# Side-chain replacements in a nanobody against a PIN domain protein

The target was a PIN domain protein from the Bacteroidota/Chlorobiota group.

Target sequence: MKLIDSNIIIYSALQQHAYLRNIFKEDDTFVSEISLLEVLGFGSITDKQEKYFNAVFQMLNKIPVSSEIILNGILLRKKYKLSVGDSIIASSALTLDLELLTNNVSDFKKIDLIKISNPLKL

Starting nanobody, numbered sequentially along the chain: EVQLVESGGGLVQPGGSLTLSCAASGFTFRIDRMAWYRQAPGKKRELVAGIFSNGDTIYMDSVKGRFTISRDNAKNSVYLQMNSLRAEDTAVYYCAAVTLFPGFKQYWGQGTLVTVSS

Backbone model:
Amino acid sequence: MKLIDSNIIIYSALQQHAYLRNIFKEDDTFVSEISLLEVLGFGSITDKQEKYFNAVFQMLNKIPVSSEIILNGILLRKKYKLSVGDSIIASSALTLDLELLTNNVSDFKKIDLIKISNPLKL
Amino acid sequence: EVQLVESGGGLVQPGGSLTLSCAASGFTFRIDRMAWYRQAPGKKRELVAGIFSNGDTIYMDSVKGRFTISRDNAKNSVYLQMNSLRAEDTAVYYCAAVTLFPGFKQYWGQGTLVTVSS
Repeated sequence: MKLIDSNIIIYSALQQHAYLRNIFKEDDTFVSEISLLEVLGFGSITDKQEKYFNAVFQMLNKIPVSSEIILNGILLRKKYKLSVGDSIIASSALTLDLELLTNNVSDFKKIDLIKISNPLKL
Repeated sequence: EVQLVESGGGLVQPGGSLTLSCAASGFTFRIDRMAWYRQAPGKKRELVAGIFSNGDTIYMDSVKGRFTISRDNAKNSVYLQMNSLRAEDTAVYYCAAVTLFPGFKQYWGQGTLVTVSS
């Protein structure tokens, strides 16, 4: 089971990274609700981009930013000095035992026992 | 073997009080957070209150001012003092613990039933 970070969703809109869209079609793929805020709240988003991202979010199982996610995120943020956003993502992955897919592996790899990979091909 | 054992549940009338206890045993590393969760029939399990190793606490809004979480680090125990109980507080209450070392892990007790009924 996989948790898709915002940057992977954003890159998937680019023609050169369209192969990422196959990941979104897999069973048991998840996204944090904070990613809806990060992607759809982007100030220069076009109508075509918004339509695409909404379609992607419809394919993914949404993880709410629950009290449990926040409580665990507080611990992770203190220990690993994570940003607020990264704390929610890491907490979601660890609490639900998901593999995190992200371009920012270096930001998360310091977290003990996190399952993480970068699906980008360069 | 790691265990969390809850006690103190029971039947109580509205407006009454109850103290839940949870004893943690078998932990070789510091417990970074303890918490109480509850699950009412047909509902999702929800956080009630949490306490960190430094004594900081968090409460859900509906229990603030009525419930008090406390921790005895020497005994590895957590307590929930529940006052002014209401029918809506009826649930199975679960003790939970989190350790960060050597990696993140969350532990659950078996639960203790609290019934608030006139």

Nothing was measured at the bench, and all structures and effects on binding were computed predictions.

## CDR3 and the adjacent CDR1 residues

The first step made the replacement F101S in the nanobody's CDR3, and predicted binding was enhanced. The starting design could not be placed reliably on the target, whereas the variant took up a defined position, with S101 just reaching target K79. A small polar side chain probably suited the surroundings of this lysine better than a bulky aromatic ring. The variant became the working design.

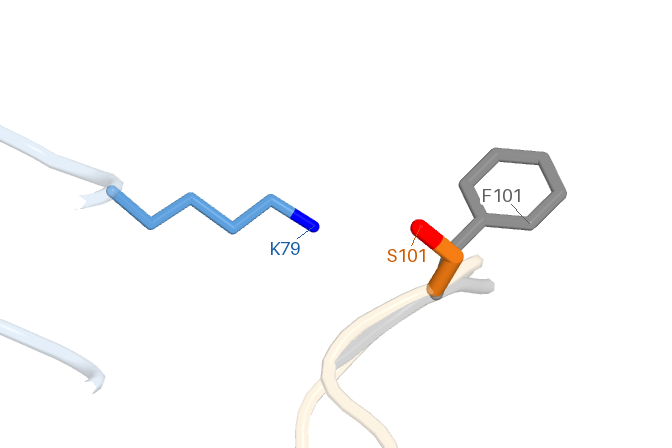
F101S beside target K79, with the old side chain in gray, the new one in orange and the target in blue. The close-ups each come from a single predicted structure, whose polar contacts are dashed; the discussion ignores those that don't recur across predictions.

Following V98I+L100W+F104W, modelled binding was sharply reduced, and the working design was retained. In its CDR3, V98 rested on target L75, L100 lay against L75 and K79 with a backbone hydrogen bond to the latter, and F104 packed against N72, L76, L94 and T95. The variant had no dependable binding position. All three replacements added bulk, which may have overfilled a close fit, although their effects could not be separated.

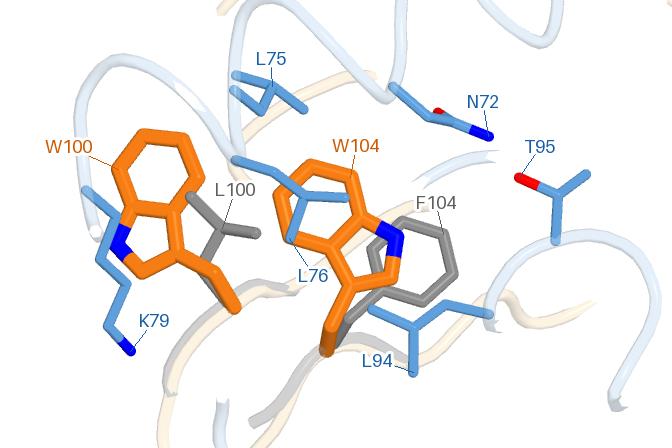
F104W and L100W overlaid on the earlier design's pose, near target N72, L75, L76, K79, L94 and T95.

With R33H+L100Y+F104W in place, the nanobody was predicted to bind far worse, and the variant was dropped. Binder R33, in CDR1, had lain against target L71 and hydrogen-bonded to N72, but no reliable complex remained from which to read new contacts. This step shared F104W and an aromatic residue at position 100 with the previous one, casting suspicion on both without isolating either.

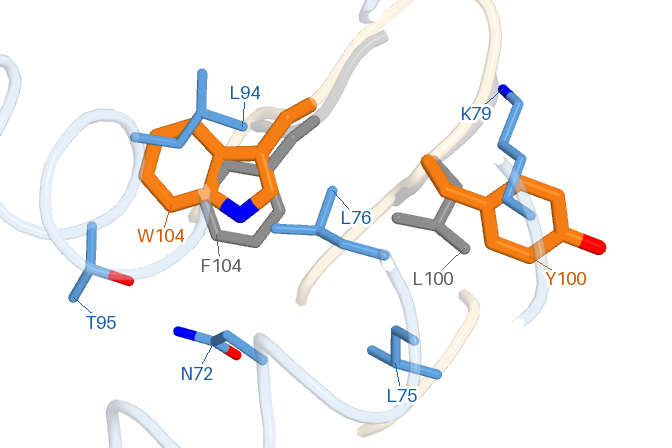
F104W and L100Y superimposed on the earlier pose, with target N72, L75, L76, K79, L94 and T95.

With D32I+P102R+F104L applied, expected binding fell steeply, and the working design stood. Binder D32, in CDR1, had packed against target L75, while P102 brushed K79 and D112. The variant's placement was uncertain. Removing the proline may have loosened CDR3, and leucine may have covered less surface than the F104 ring, but the change at position 32 could also have contributed.

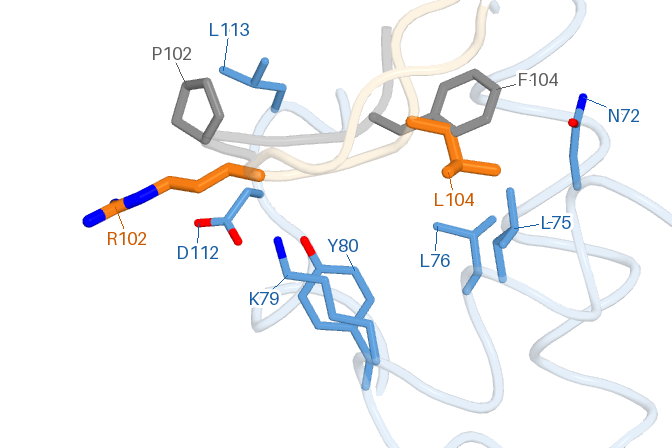
F104L and P102R laid onto the earlier pose, among target residues including N72, L76, K79 and D112.

## CDR2 and the flanks of CDR3

Following N54D, predicted binding was essentially unaltered. Binder N54, in CDR2, had no consistent partner, whereas D54 formed a salt bridge with target K78. Elsewhere, binder S101 gained a hydrogen bond to target K79, and F104 lost its packing against target L76. These changes may have offset one another, or the salt bridge may have barely repaid the cost of taking water away from its charges. The replacement was not adopted at this step.

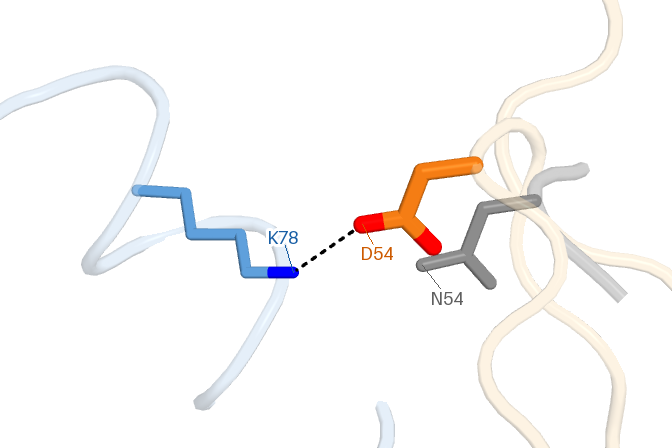
N54D beside target K78.

The variant carrying S101R+K105R+Q106R was predicted to bind much worse and was set aside. Binder S101 had lightly touched target K79, K105 had no lasting contact, and Q106 had hydrogen-bonded to target E68 and N72. No convincing arrangement emerged with the arginines. Repulsion between R101 and target K79, or disruption of the glutamine's hydrogen bonds, could have been responsible.

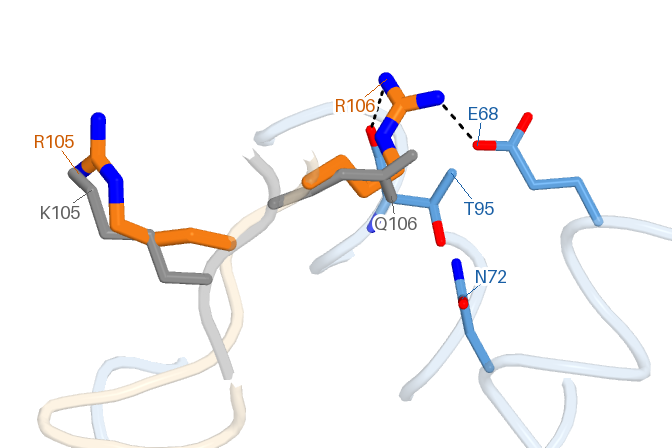
Q106R and K105R with target E68, N72 and T95.

With D32K+F52W+Q106S applied, computed binding was greatly reduced, so the working design was kept. Binder D32 had rested on target L75 and F52, in CDR2, on L71, but the variant could not be positioned with confidence. Reversing a charge, enlarging a packed ring and shortening the side chain that reached target E68 and N72 were all plausible costs.

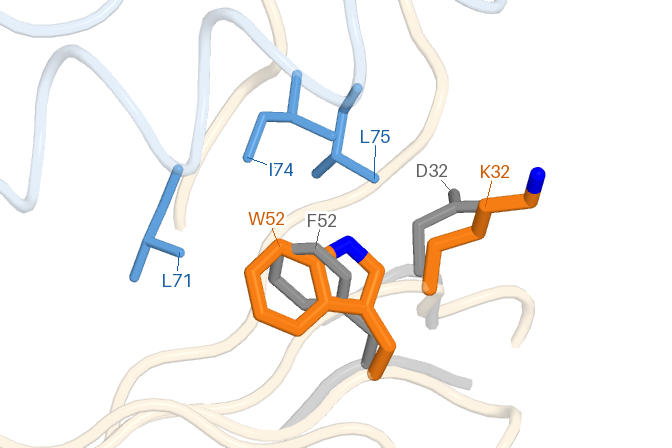
F52W and D32K overlaid on the earlier pose, near target L71, I74 and L75.

## Loop contacts from target L71 to K79

Following R30K+R33A+L100I, predicted binding was enhanced, and all three replacements entered the working design. Position 30, in CDR1, made no persistent contact as either residue. A33 only grazed target L71 and L75, giving up the arginine's hydrogen bond to N72, while I100 preserved the leucine's contacts. Framework L47 now packed against target E68, and P102 gained a backbone hydrogen bond to target K79. However, binder F104 left target L76, and Q106 lost its hydrogen bonds to E68 and N72. Removing the long arginine may have let the nanobody settle differently, but the contacts gave no clear explanation for the gain.

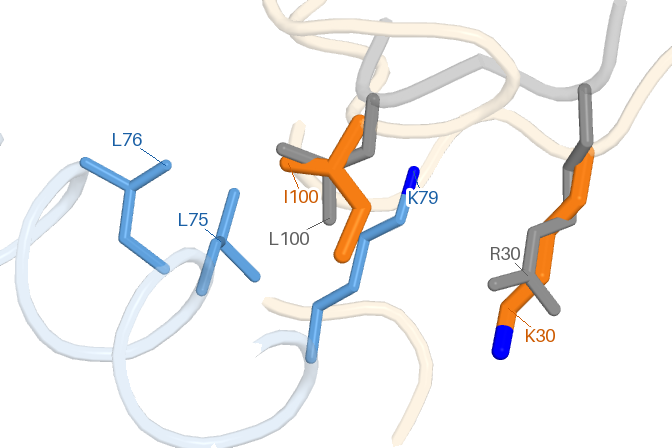
L100I and R30K, shown with target L75, L76 and K79.

With I58F+V98Y+S101N in place, the nanobody was expected to bind worse, and the replacements were not kept. In CDR2, I58 had packed against target I70 and L71, whereas F58 met S67 and I70. Y98 reached target L71 as well as L75, and N101 hydrogen-bonded to K79. Binder A33 gained packing on target L75 as D32 lost it, and F104 exchanged target L94 for L75 and L76. The added contacts thus brought no net benefit, perhaps because the larger side chains shifted their neighbours out of better positions.

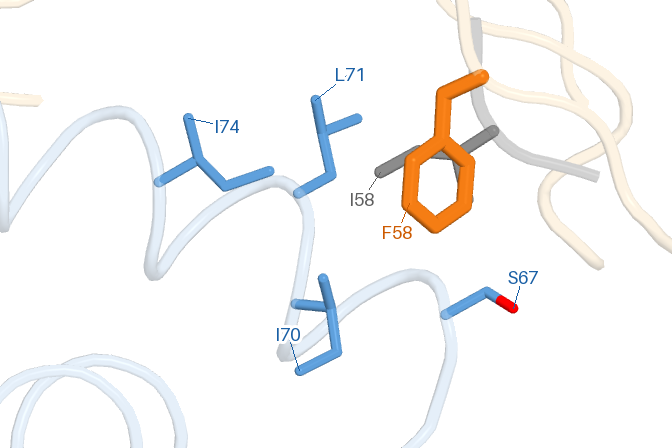
I58F among target S67, I70, L71 and I74.

With A33S+V98L+S101D applied, modelled binding dropped sharply, leaving the working design unchanged. Binder A33 and V98 had both bordered target L75, and S101 had skimmed K79. Although aspartate might in principle have paired with that lysine, the variant found no well-defined position. A hydroxyl beside the target's leucines, or altered branching at position 98, may have been unfavourable. Size at 98 was an insufficient explanation, since the tyrosine variant had kept a defined complex.

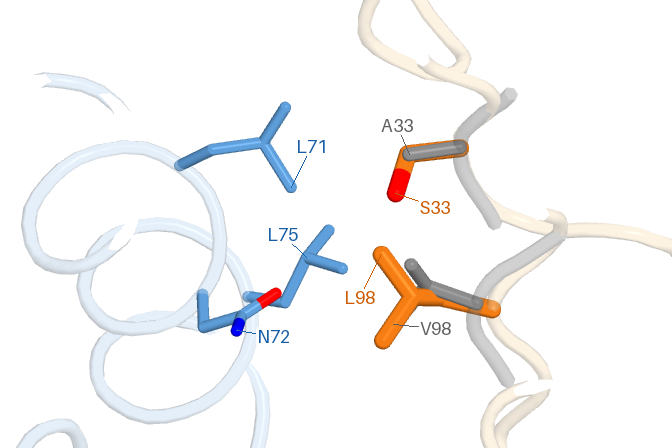
V98L and A33S superimposed on the earlier pose, with target L71, N72 and L75.

Following N54D+I58L+I100L, predicted binding improved, and this variant became the working design. Where N54 had only brushed target K78, D54 formed a salt bridge, and binder D56 now paired with the same lysine. L58 kept its contact with target L71 but left I70, and the restored L100 packed against L75 and K79 without the backbone hydrogen bond. Binder Q106 regained its hydrogen bonds to target E68 and N72. In exchange, the nanobody lost the Y37 hydrogen bond and L47 packing at target E68, along with the P102 backbone bond to K79. The acidic pair around K78 was chemically attractive, but N54D alone had been neutral earlier, so the gain could be assigned only to the combination.

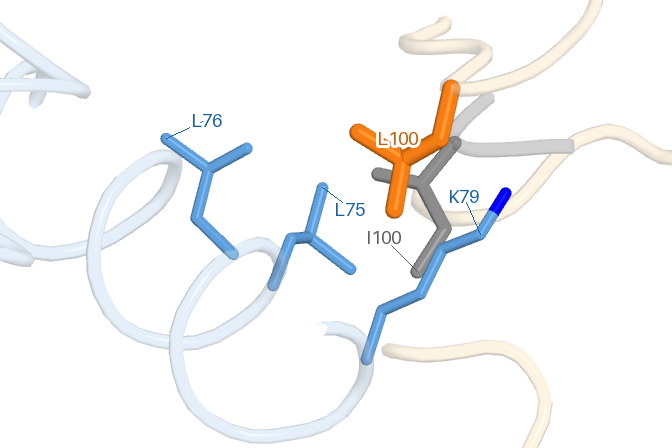
I100L against target L75, L76 and K79.

## The C-terminal part of CDR3 and the surrounding surface

With K105R in place, the nanobody was predicted to bind about the same, and the lysine was retained. Neither residue engaged the target steadily, so an exchange that conserved the positive charge presumably had little to act on.

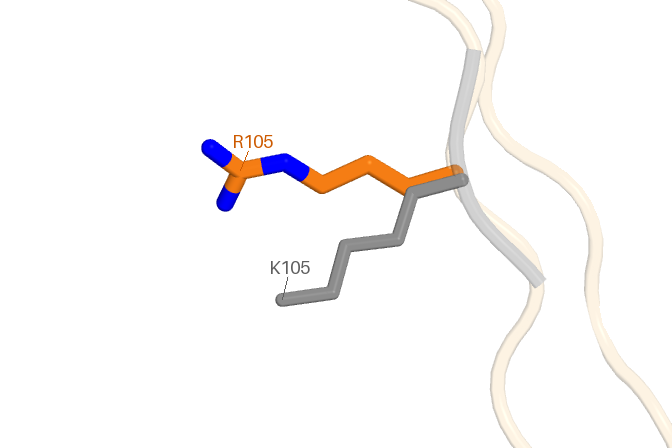
K105R, with no target residue near enough to be drawn.

With D32F+L100V+F104Y applied, expected binding was much reduced, and the variant was discarded. Binder D32 and L100 had both lain against target L75, with L100 also meeting K79, while F104 rested on N72, L94 and T95. The variant could not be reliably placed. Tyrosine thus joined tryptophan and leucine as replacements of F104 that accompanied a large decline, though none was tested alone.

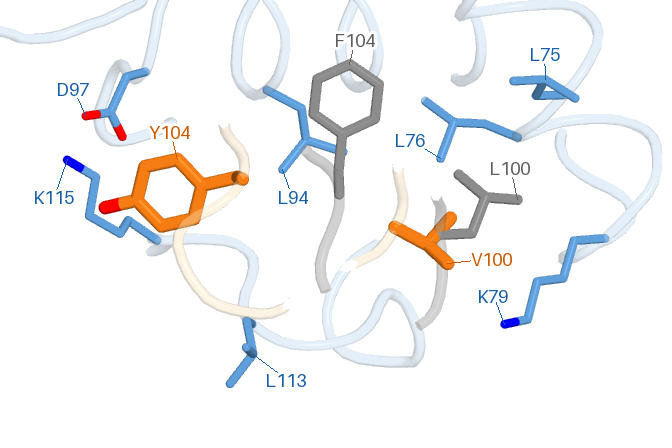
F104Y and L100V laid onto the earlier pose, among target residues including L75, L76, K79 and L94.

Following G103I, computed binding was reduced, and the glycine stayed. This CDR3 residue had lightly touched target D112 and L113, whereas isoleucine grazed only L113. A new backbone hydrogen bond between framework L47 and target S67 did not compensate. Glycine permits backbone angles that are difficult for a β-branched residue, and the loop may have relied on that freedom.

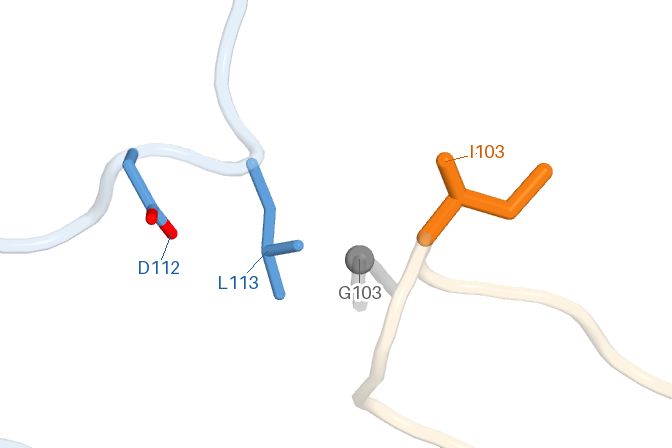
G103I near target D112 and L113.

The nanobody bearing G50L was predicted to bind far worse and was not taken forward. G50, in CDR2, had just reached target L71, and with leucine there no trustworthy complex was obtained. As this replacement was made alone, the loss could be attributed to it, most likely because the site had no room for so large a side chain.

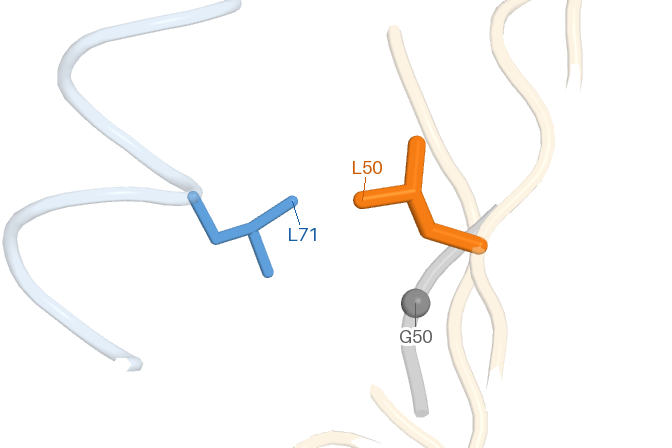
G50L beside target L71.

With Q106T applied, predicted binding was reduced, and the glutamine was kept. Q106 had hydrogen-bonded to target E68 and N72, whereas T106 had no stable partner, and binder F104 also lost its packing against target T95. Threonine, although polar, was probably too short to span the gap.

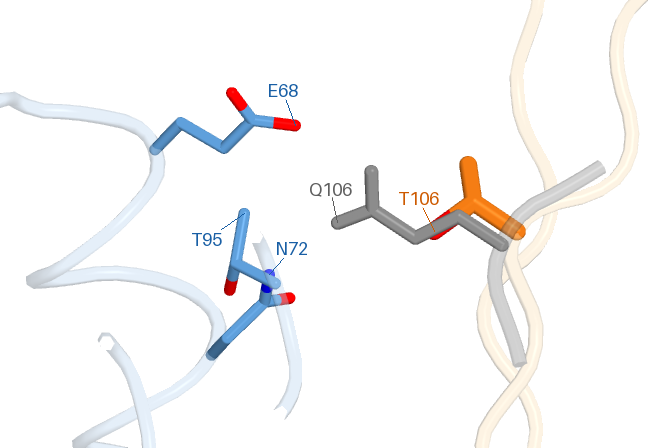
Q106T with target E68, N72 and T95.

## The interface as a whole

The best design overall carried R30K+R33A+N54D+I58L+F101S relative to the start. It was predicted to bind far better than the starting nanobody, although confidence in its modelled interface was only moderate.

Final sequence: EVQLVESGGGLVQPGGSLTLSCAASGFTFKIDAMAWYRQAPGKKRELVAGIFSDGDTLYMDSVKGRFTISRDNAKNSVYLQMNSLRAEDTAVYYCAAVTLSPGFKQYWGQGTLVTVSS

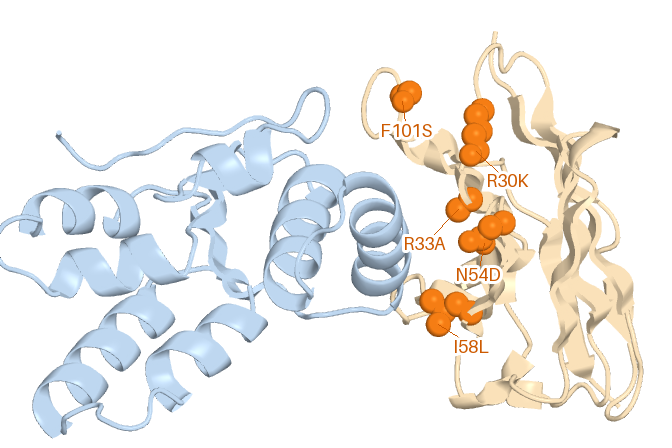
The whole final complex, with the target in pale blue, the nanobody in pale orange and the side chains that differ from the start as orange spheres.

The predictions favoured a close, largely hydrophobic fit around the target helix bearing L71, I74 and L75. Binder F52 spanned these residues, L47 and L58 met L71, and D32, A33, V98 and L100 surrounded L75, while F104 covered target N72, L94 and T95. Both leucine and isoleucine were accommodated at binder position 100. Polar partners flanked this core, with D54 and D56 facing target K78, S101 facing K79, and Q106 reaching E68 and N72.

Single replacements gave the clearest guidance, favouring serine over phenylalanine at binder position 101, glutamine over threonine at 106, and glycine over a large aliphatic residue at 50 and 103. Combined replacements argued more tentatively for keeping D32, V98 and F104, for alanine at 33, and for avoiding aromatic residues at 100 and charged ones at 101. On the whole, the predictions favoured compact side chains that preserved the fit of the loops, and added bulk went unrewarded even where it created new contacts.